Edits to a minibinder against tRNA-specific adenosine deaminase

The target was tRNA-specific adenosine deaminase from Pseudomonadota.

Target sequence: MSELNDAYWMKQALALAQKAWDQGEVPVGAILVLDDKVIGQGWNRPITRHDPTAHAEIMALQQGGQIVQNYRLLNATLYVTLEPCVMCAGAMVHSRIKRLVYGASDLKTGAAGSLLDILRHPGMNHQIEIASGVLATECSDMLSQFFQQRREQKKAEREARRQNLSGSTD

Starting binder sequence: MILSAQFSPLNPDIVRLLVRADDGRYYAIYLRKNSDGEYDEYNVYYVDPEDGEEMLASPDEQEELIRAIRQYPPEIEEAIRRARQ

All structures and binding outcomes described here were computed, and none was measured.

The first variant, E53W+S58L, was about as good a predicted binder as the starting design, which remained the current lead. In the binder's fifth strand, Trp53 gave up salt bridges to the target's Arg150 and Lys154 and only grazed Phe147. In the following loop, Leu58 extended its packing from the target's Gln148 to Ser144 and Gln145, perhaps offsetting that loss.

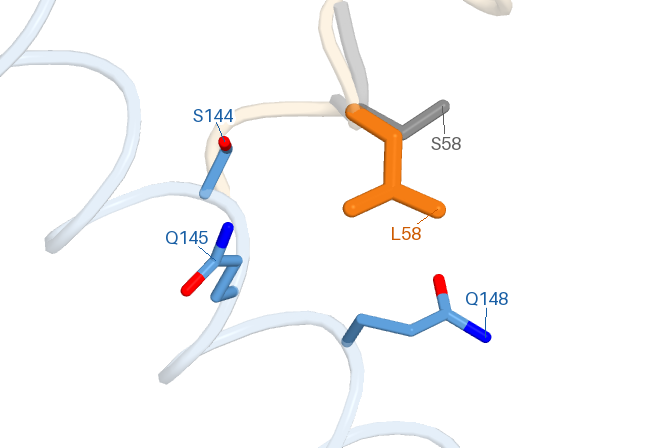
S58L beside the target's Ser144, Gln145 and Gln148, with the old side chain gray, the new one orange and target residues blue. Dashes in these pictures mark polar contacts in a single prediction; the text follows the consensus of the predictions, so the two can differ.

R32Y+E41K+Y46A+E61P gave a much poorer predicted binder. The original residues had engaged the target's Ser105, Leu107, Gly113 and Arg151, and proline may also have disturbed the binder's first helix. The variant could not be placed reliably on the target, so the cause remained uncertain.

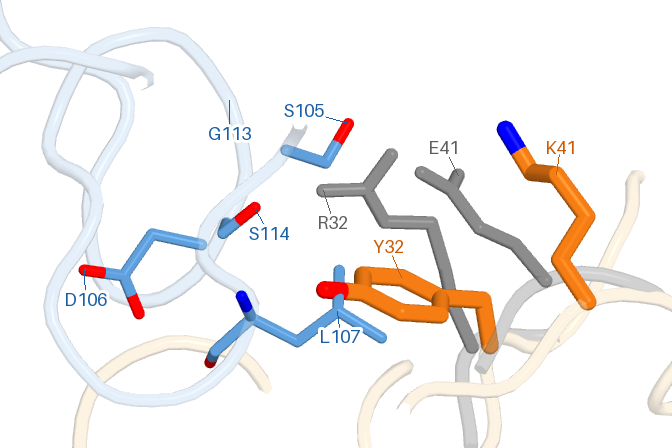
R32Y+E41K laid onto the earlier design's pose, near the target's Ser105, Leu107 and Gly113.

With E50D+M55E, the design became a poorer predicted binder. The binder's Glu50, in a loop, had paired with the target's Arg158 and Arg161, but the shorter aspartate hardly reached Arg158. Met55, in the fifth strand, had lain against the target's Phe147, Arg150 and Arg151. Glutamate kept the Phe147 contact and bridged to Arg150 and Lys154, while the binder's Asp51 and Glu53 lost salt bridges. The added acid may simply have competed with its neighbors.

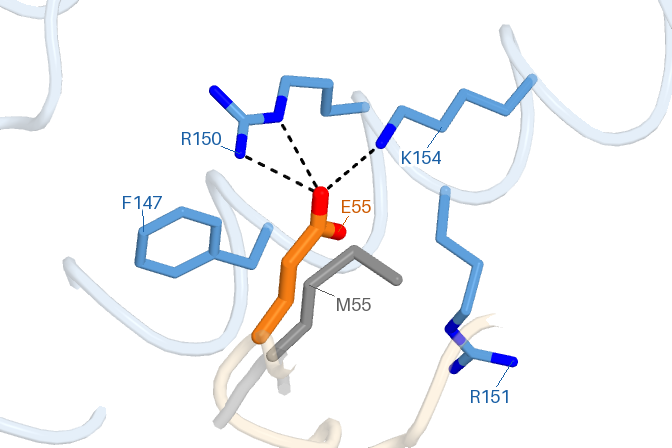
M55E with the target's Phe147, Arg150, Arg151 and Lys154.

D51Q+L56H was also a poorer predicted binder. Neutral glutamine in the binder's loop lost Asp51's salt bridges to the target's Lys154 and Arg158. In the fifth strand, His56 packed more closely than leucine against the target's Leu143, Ser144 and Phe147. Either the lost charge or a polar ring on this largely nonpolar patch could have been costly.

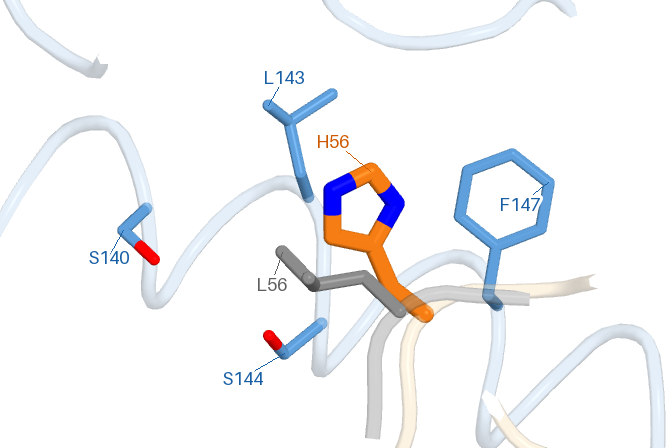
L56H with the target's Ser140, Leu143, Ser144 and Phe147.

Y45S+Q62L made a comparable predicted binder, and the current lead stayed. Serine in the binder's fourth strand lost Tyr45's hydrogen bond to the target's Asp106 and its packing on Lys108, while Leu62 lost a faint contact with the target's Ser144. The tyrosine seemed dispensable, possibly because the binder's Glu54 now packed against Lys108.

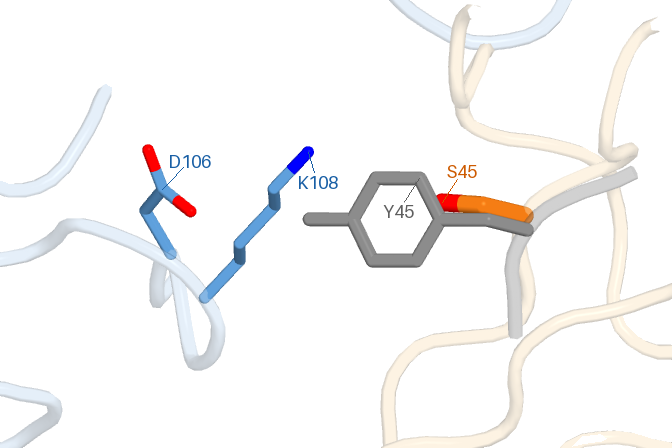
Y45S near the target's Asp106 and Lys108.

A much poorer predicted binder came from Y46E+E53D. In the binder's fourth strand, Glu46 still lay against the target's Arg151, as tyrosine had, and added a salt bridge. The shorter Asp53 kept the target's Lys154 but lost Arg150. An aromatic ring can lie flat against arginine, and the new ion pair may have been a poor substitute, although the two edits were not separated.

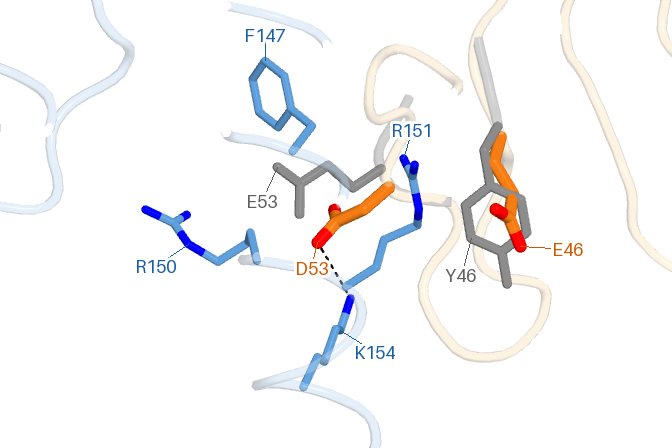
Y46E+E53D with the target's Phe147, Arg150, Arg151 and Lys154.

The variant E50D+E54R+A57V+E61F was a poorer predicted binder. Asp50 paired with the target's Arg158 but missed Arg161. Arg54 put a positive charge against the target's Lys108, where glutamate had formed a salt bridge. Val57 lost a backbone hydrogen bond to the target's Ser144, and Phe61 lost the salt bridge to Arg151. The combined loss of ion pairs was a plausible cause.

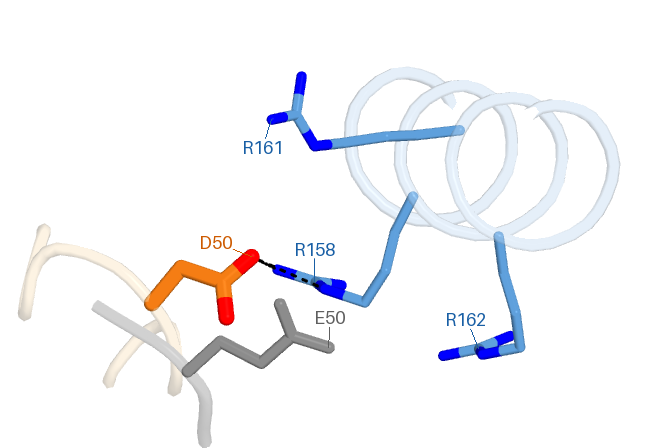
E50D near the target's Arg158, Arg161 and Arg162.

E41W+Y46Q produced a much poorer predicted binder. In the binder's fourth strand, Trp41 packed against the target's Ser105 and Leu107 but lacked glutamate's hydrogen bond to Ser105. Gln46 still touched the target's Arg151. These modest contact changes did not explain so large a decline, though the aromatic ring at binder position 46 was again missing.

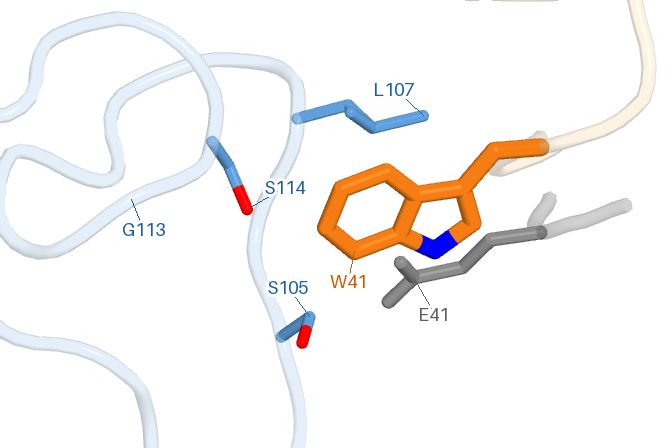
E41W with the target's Ser105, Leu107, Gly113 and Ser114.

D51L+E54L+M55L+Q62R likewise yielded a much poorer predicted binder. Leucines at binder positions 51 and 54 removed salt bridges to the target's Lys154, Arg158 and Lys108, and branched Leu55 missed Arg150. Arg62 gained hydrogen bonds to the target's Ser140 and Ser144 and a salt bridge to Asp141, which apparently could not make up for the losses.

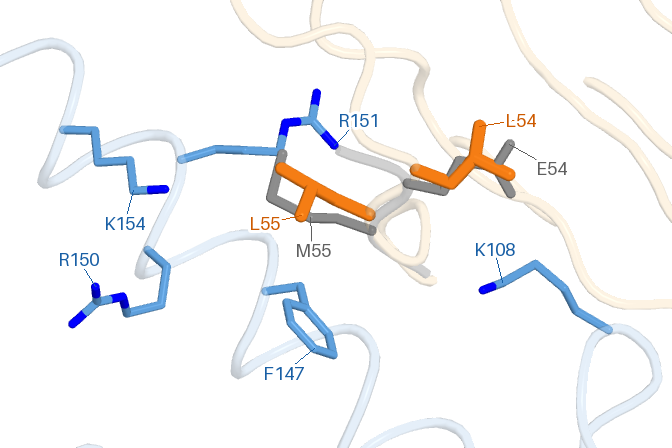
E54L+M55L with the target's Lys108, Phe147, Arg150, Arg151 and Lys154.

After L10Y+R32N+E53Q+M55Q, the design was a much poorer predicted binder. Tyr10, in a binder loop, added packing on the target's Leu115, but Asn32 in the third strand lost arginine's hydrogen bond to the backbone of the target's Gly113. Gln53 formed no salt bridges, and Gln55 retained only the target's Phe147. Weakening two separate parts of the interface probably outweighed the gain.

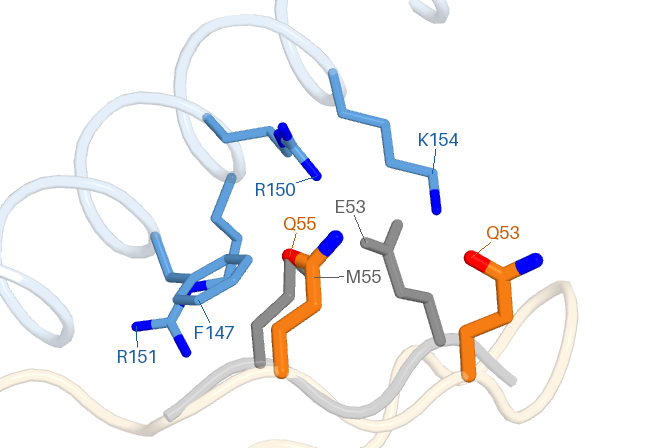
E53Q+M55Q with the target's Phe147, Arg150, Arg151 and Lys154.

R32K+E41R was a better predicted binder and became the current lead. Lys32 kept its contacts with the target's Leu107 and Gly113 and added packing and a backbone hydrogen bond at Ser114. On the adjacent strand, Arg41 exchanged glutamate's bond to the target's Ser105 for bonds to Ser114 and the Gly113 backbone. The binder's Asn11 and Ile14 also engaged the target's Leu115, but they had done so in E41W+Y46Q too. The likelier explanation was that two long hydrogen-bond donors suited the exposed backbone carbonyls of this target loop.

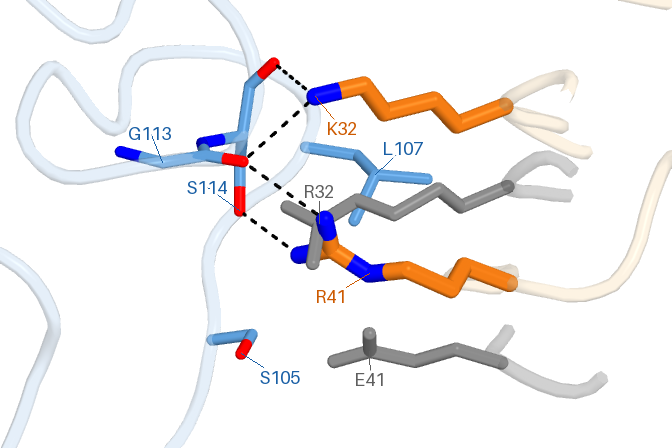
R32K+E41R with the target's Ser105, Leu107, Gly113 and Ser114.

Adding Y46H+L56Y to the new lead made it a poorer predicted binder. His46 still rested on the target's Arg151, and Tyr56 added Ser144 to leucine's contacts with the target's Leu143 and Phe147. However, the binder's Glu61 lost its salt bridge to Arg151, and its Ala57 lost the backbone bond to Ser144. The smaller ring at 46 or the bulkier one at 56 may have shifted the fit.

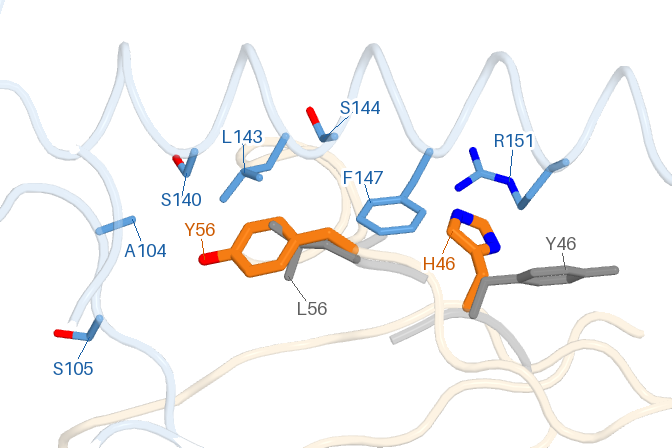
Y46H+L56Y with the target's Leu143, Ser144, Phe147 and Arg151.

S8N+N43T was neither a better nor a poorer predicted binder, and was not kept. Binder position 8 only brushed the target's Leu115 with either side chain. In the fourth strand, Thr43 lost asparagine's hydrogen bond to the backbone of the target's Leu107 and most of its packing there, suggesting that these contacts contributed little.

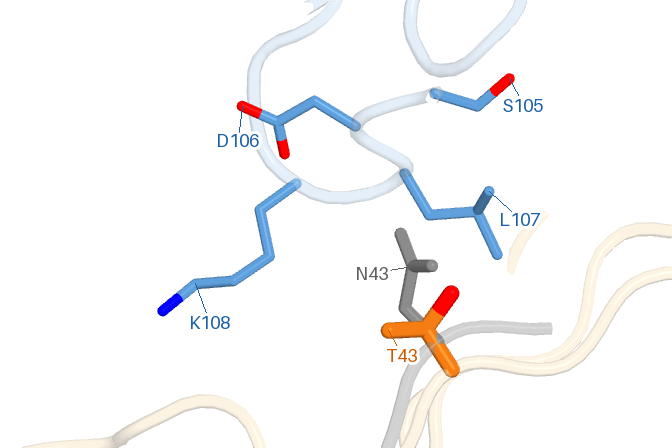
N43T with the target's Ser105, Asp106, Leu107 and Lys108.

L18F+R25E+L31M+K33M, in the binder's second and third strands, gave a better predicted binder and was carried forward. Phe18, Glu25 and Met33 made no lasting contact with the target, and Met31 only grazed its Leu107. R25E removed a positive charge near the target's Arg151, so relief of repulsion was a reasonable inference, although effects within the binder's own fold could not be excluded.

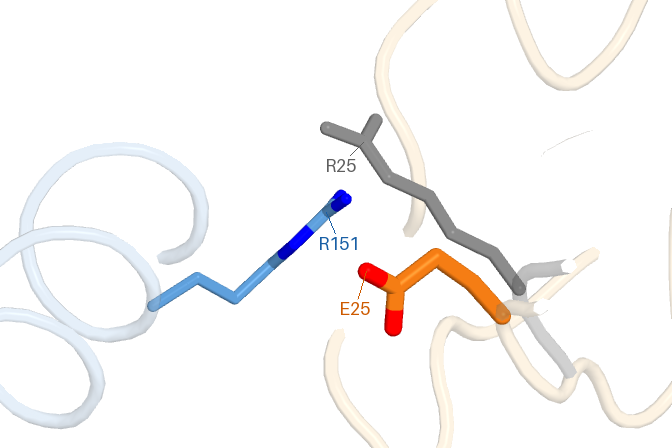
R25E near the target's Arg151.

Against that lead, I14W+Y30I+Y46A+D48Q was a much poorer predicted binder. Trp14, in the second strand, gained a hydrogen bond to the backbone of the target's Leu107, and Ile30 kept tyrosine's contacts with Leu107 and Lys108. Ala46 offered the target's Arg151 only a methyl group, and Gln48 lost salt bridges to Lys154 and Arg158. The binder's Leu10 and Asn11 also lost packing on the target's Leu115, perhaps displaced by the tryptophan.

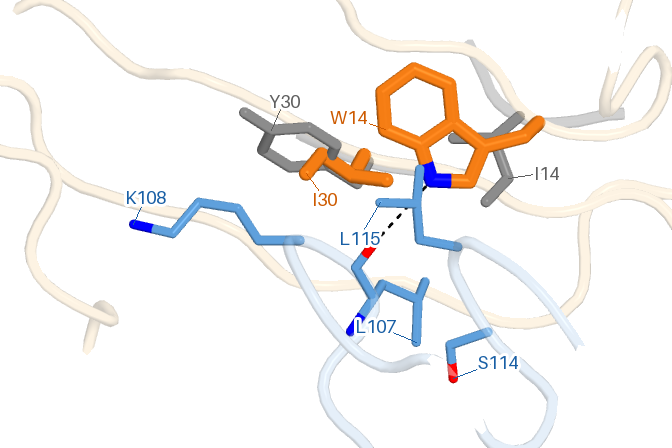
I14W+Y30I with the target's Leu107, Lys108, Ser114 and Leu115.

The best design overall carried L18F+R25E+L31M+R32K+K33M+E41R. It was a better predicted binder than the starting design, with a confidently modelled interface.

Final binder sequence: MILSAQFSPLNPDIVRLFVRADDGEYYAIYMKMNSDGEYDRYNVYYVDPEDGEEMLASPDEQEELIRAIRQYPPEIEEAIRRARQ

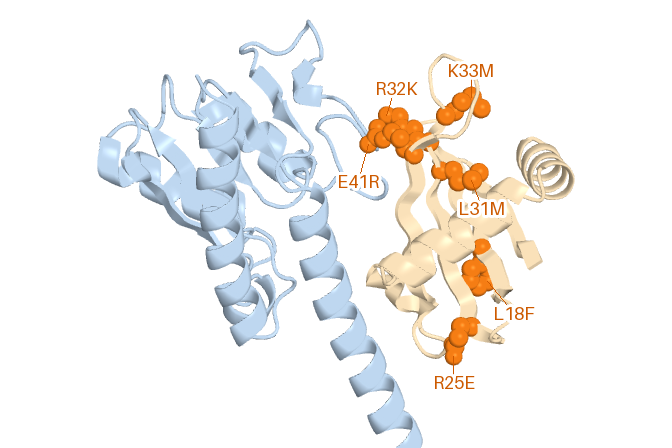
The final complex, with the target pale blue, the binder pale orange and side chains that differ from the start as orange spheres.

Because edits always came in groups, preferences at single positions remained inferences. At the target loop spanning Leu107 to Leu115, the predictions favored lysine and arginine as hydrogen-bond donors at binder positions 32 and 41, beside nonpolar packing from Leu10, Ile14 and Tyr30. Along the target helix spanning Leu143 to Arg161, they favored the binder's Tyr46, Met55 and Leu56 for packing, since every variant that replaced one was a poorer predicted binder. They also favored acids at binder positions 48, 50, 51, 54 and 61, facing the target's lysines and arginines, with the reach of glutamate at 50. Binder positions 43 and 45 were more forgiving, as was 53 when tryptophan came with S58L. The predictions argued against removing several acids together, placing a positive charge at binder position 25, or trading the packing residues for extra salt bridges.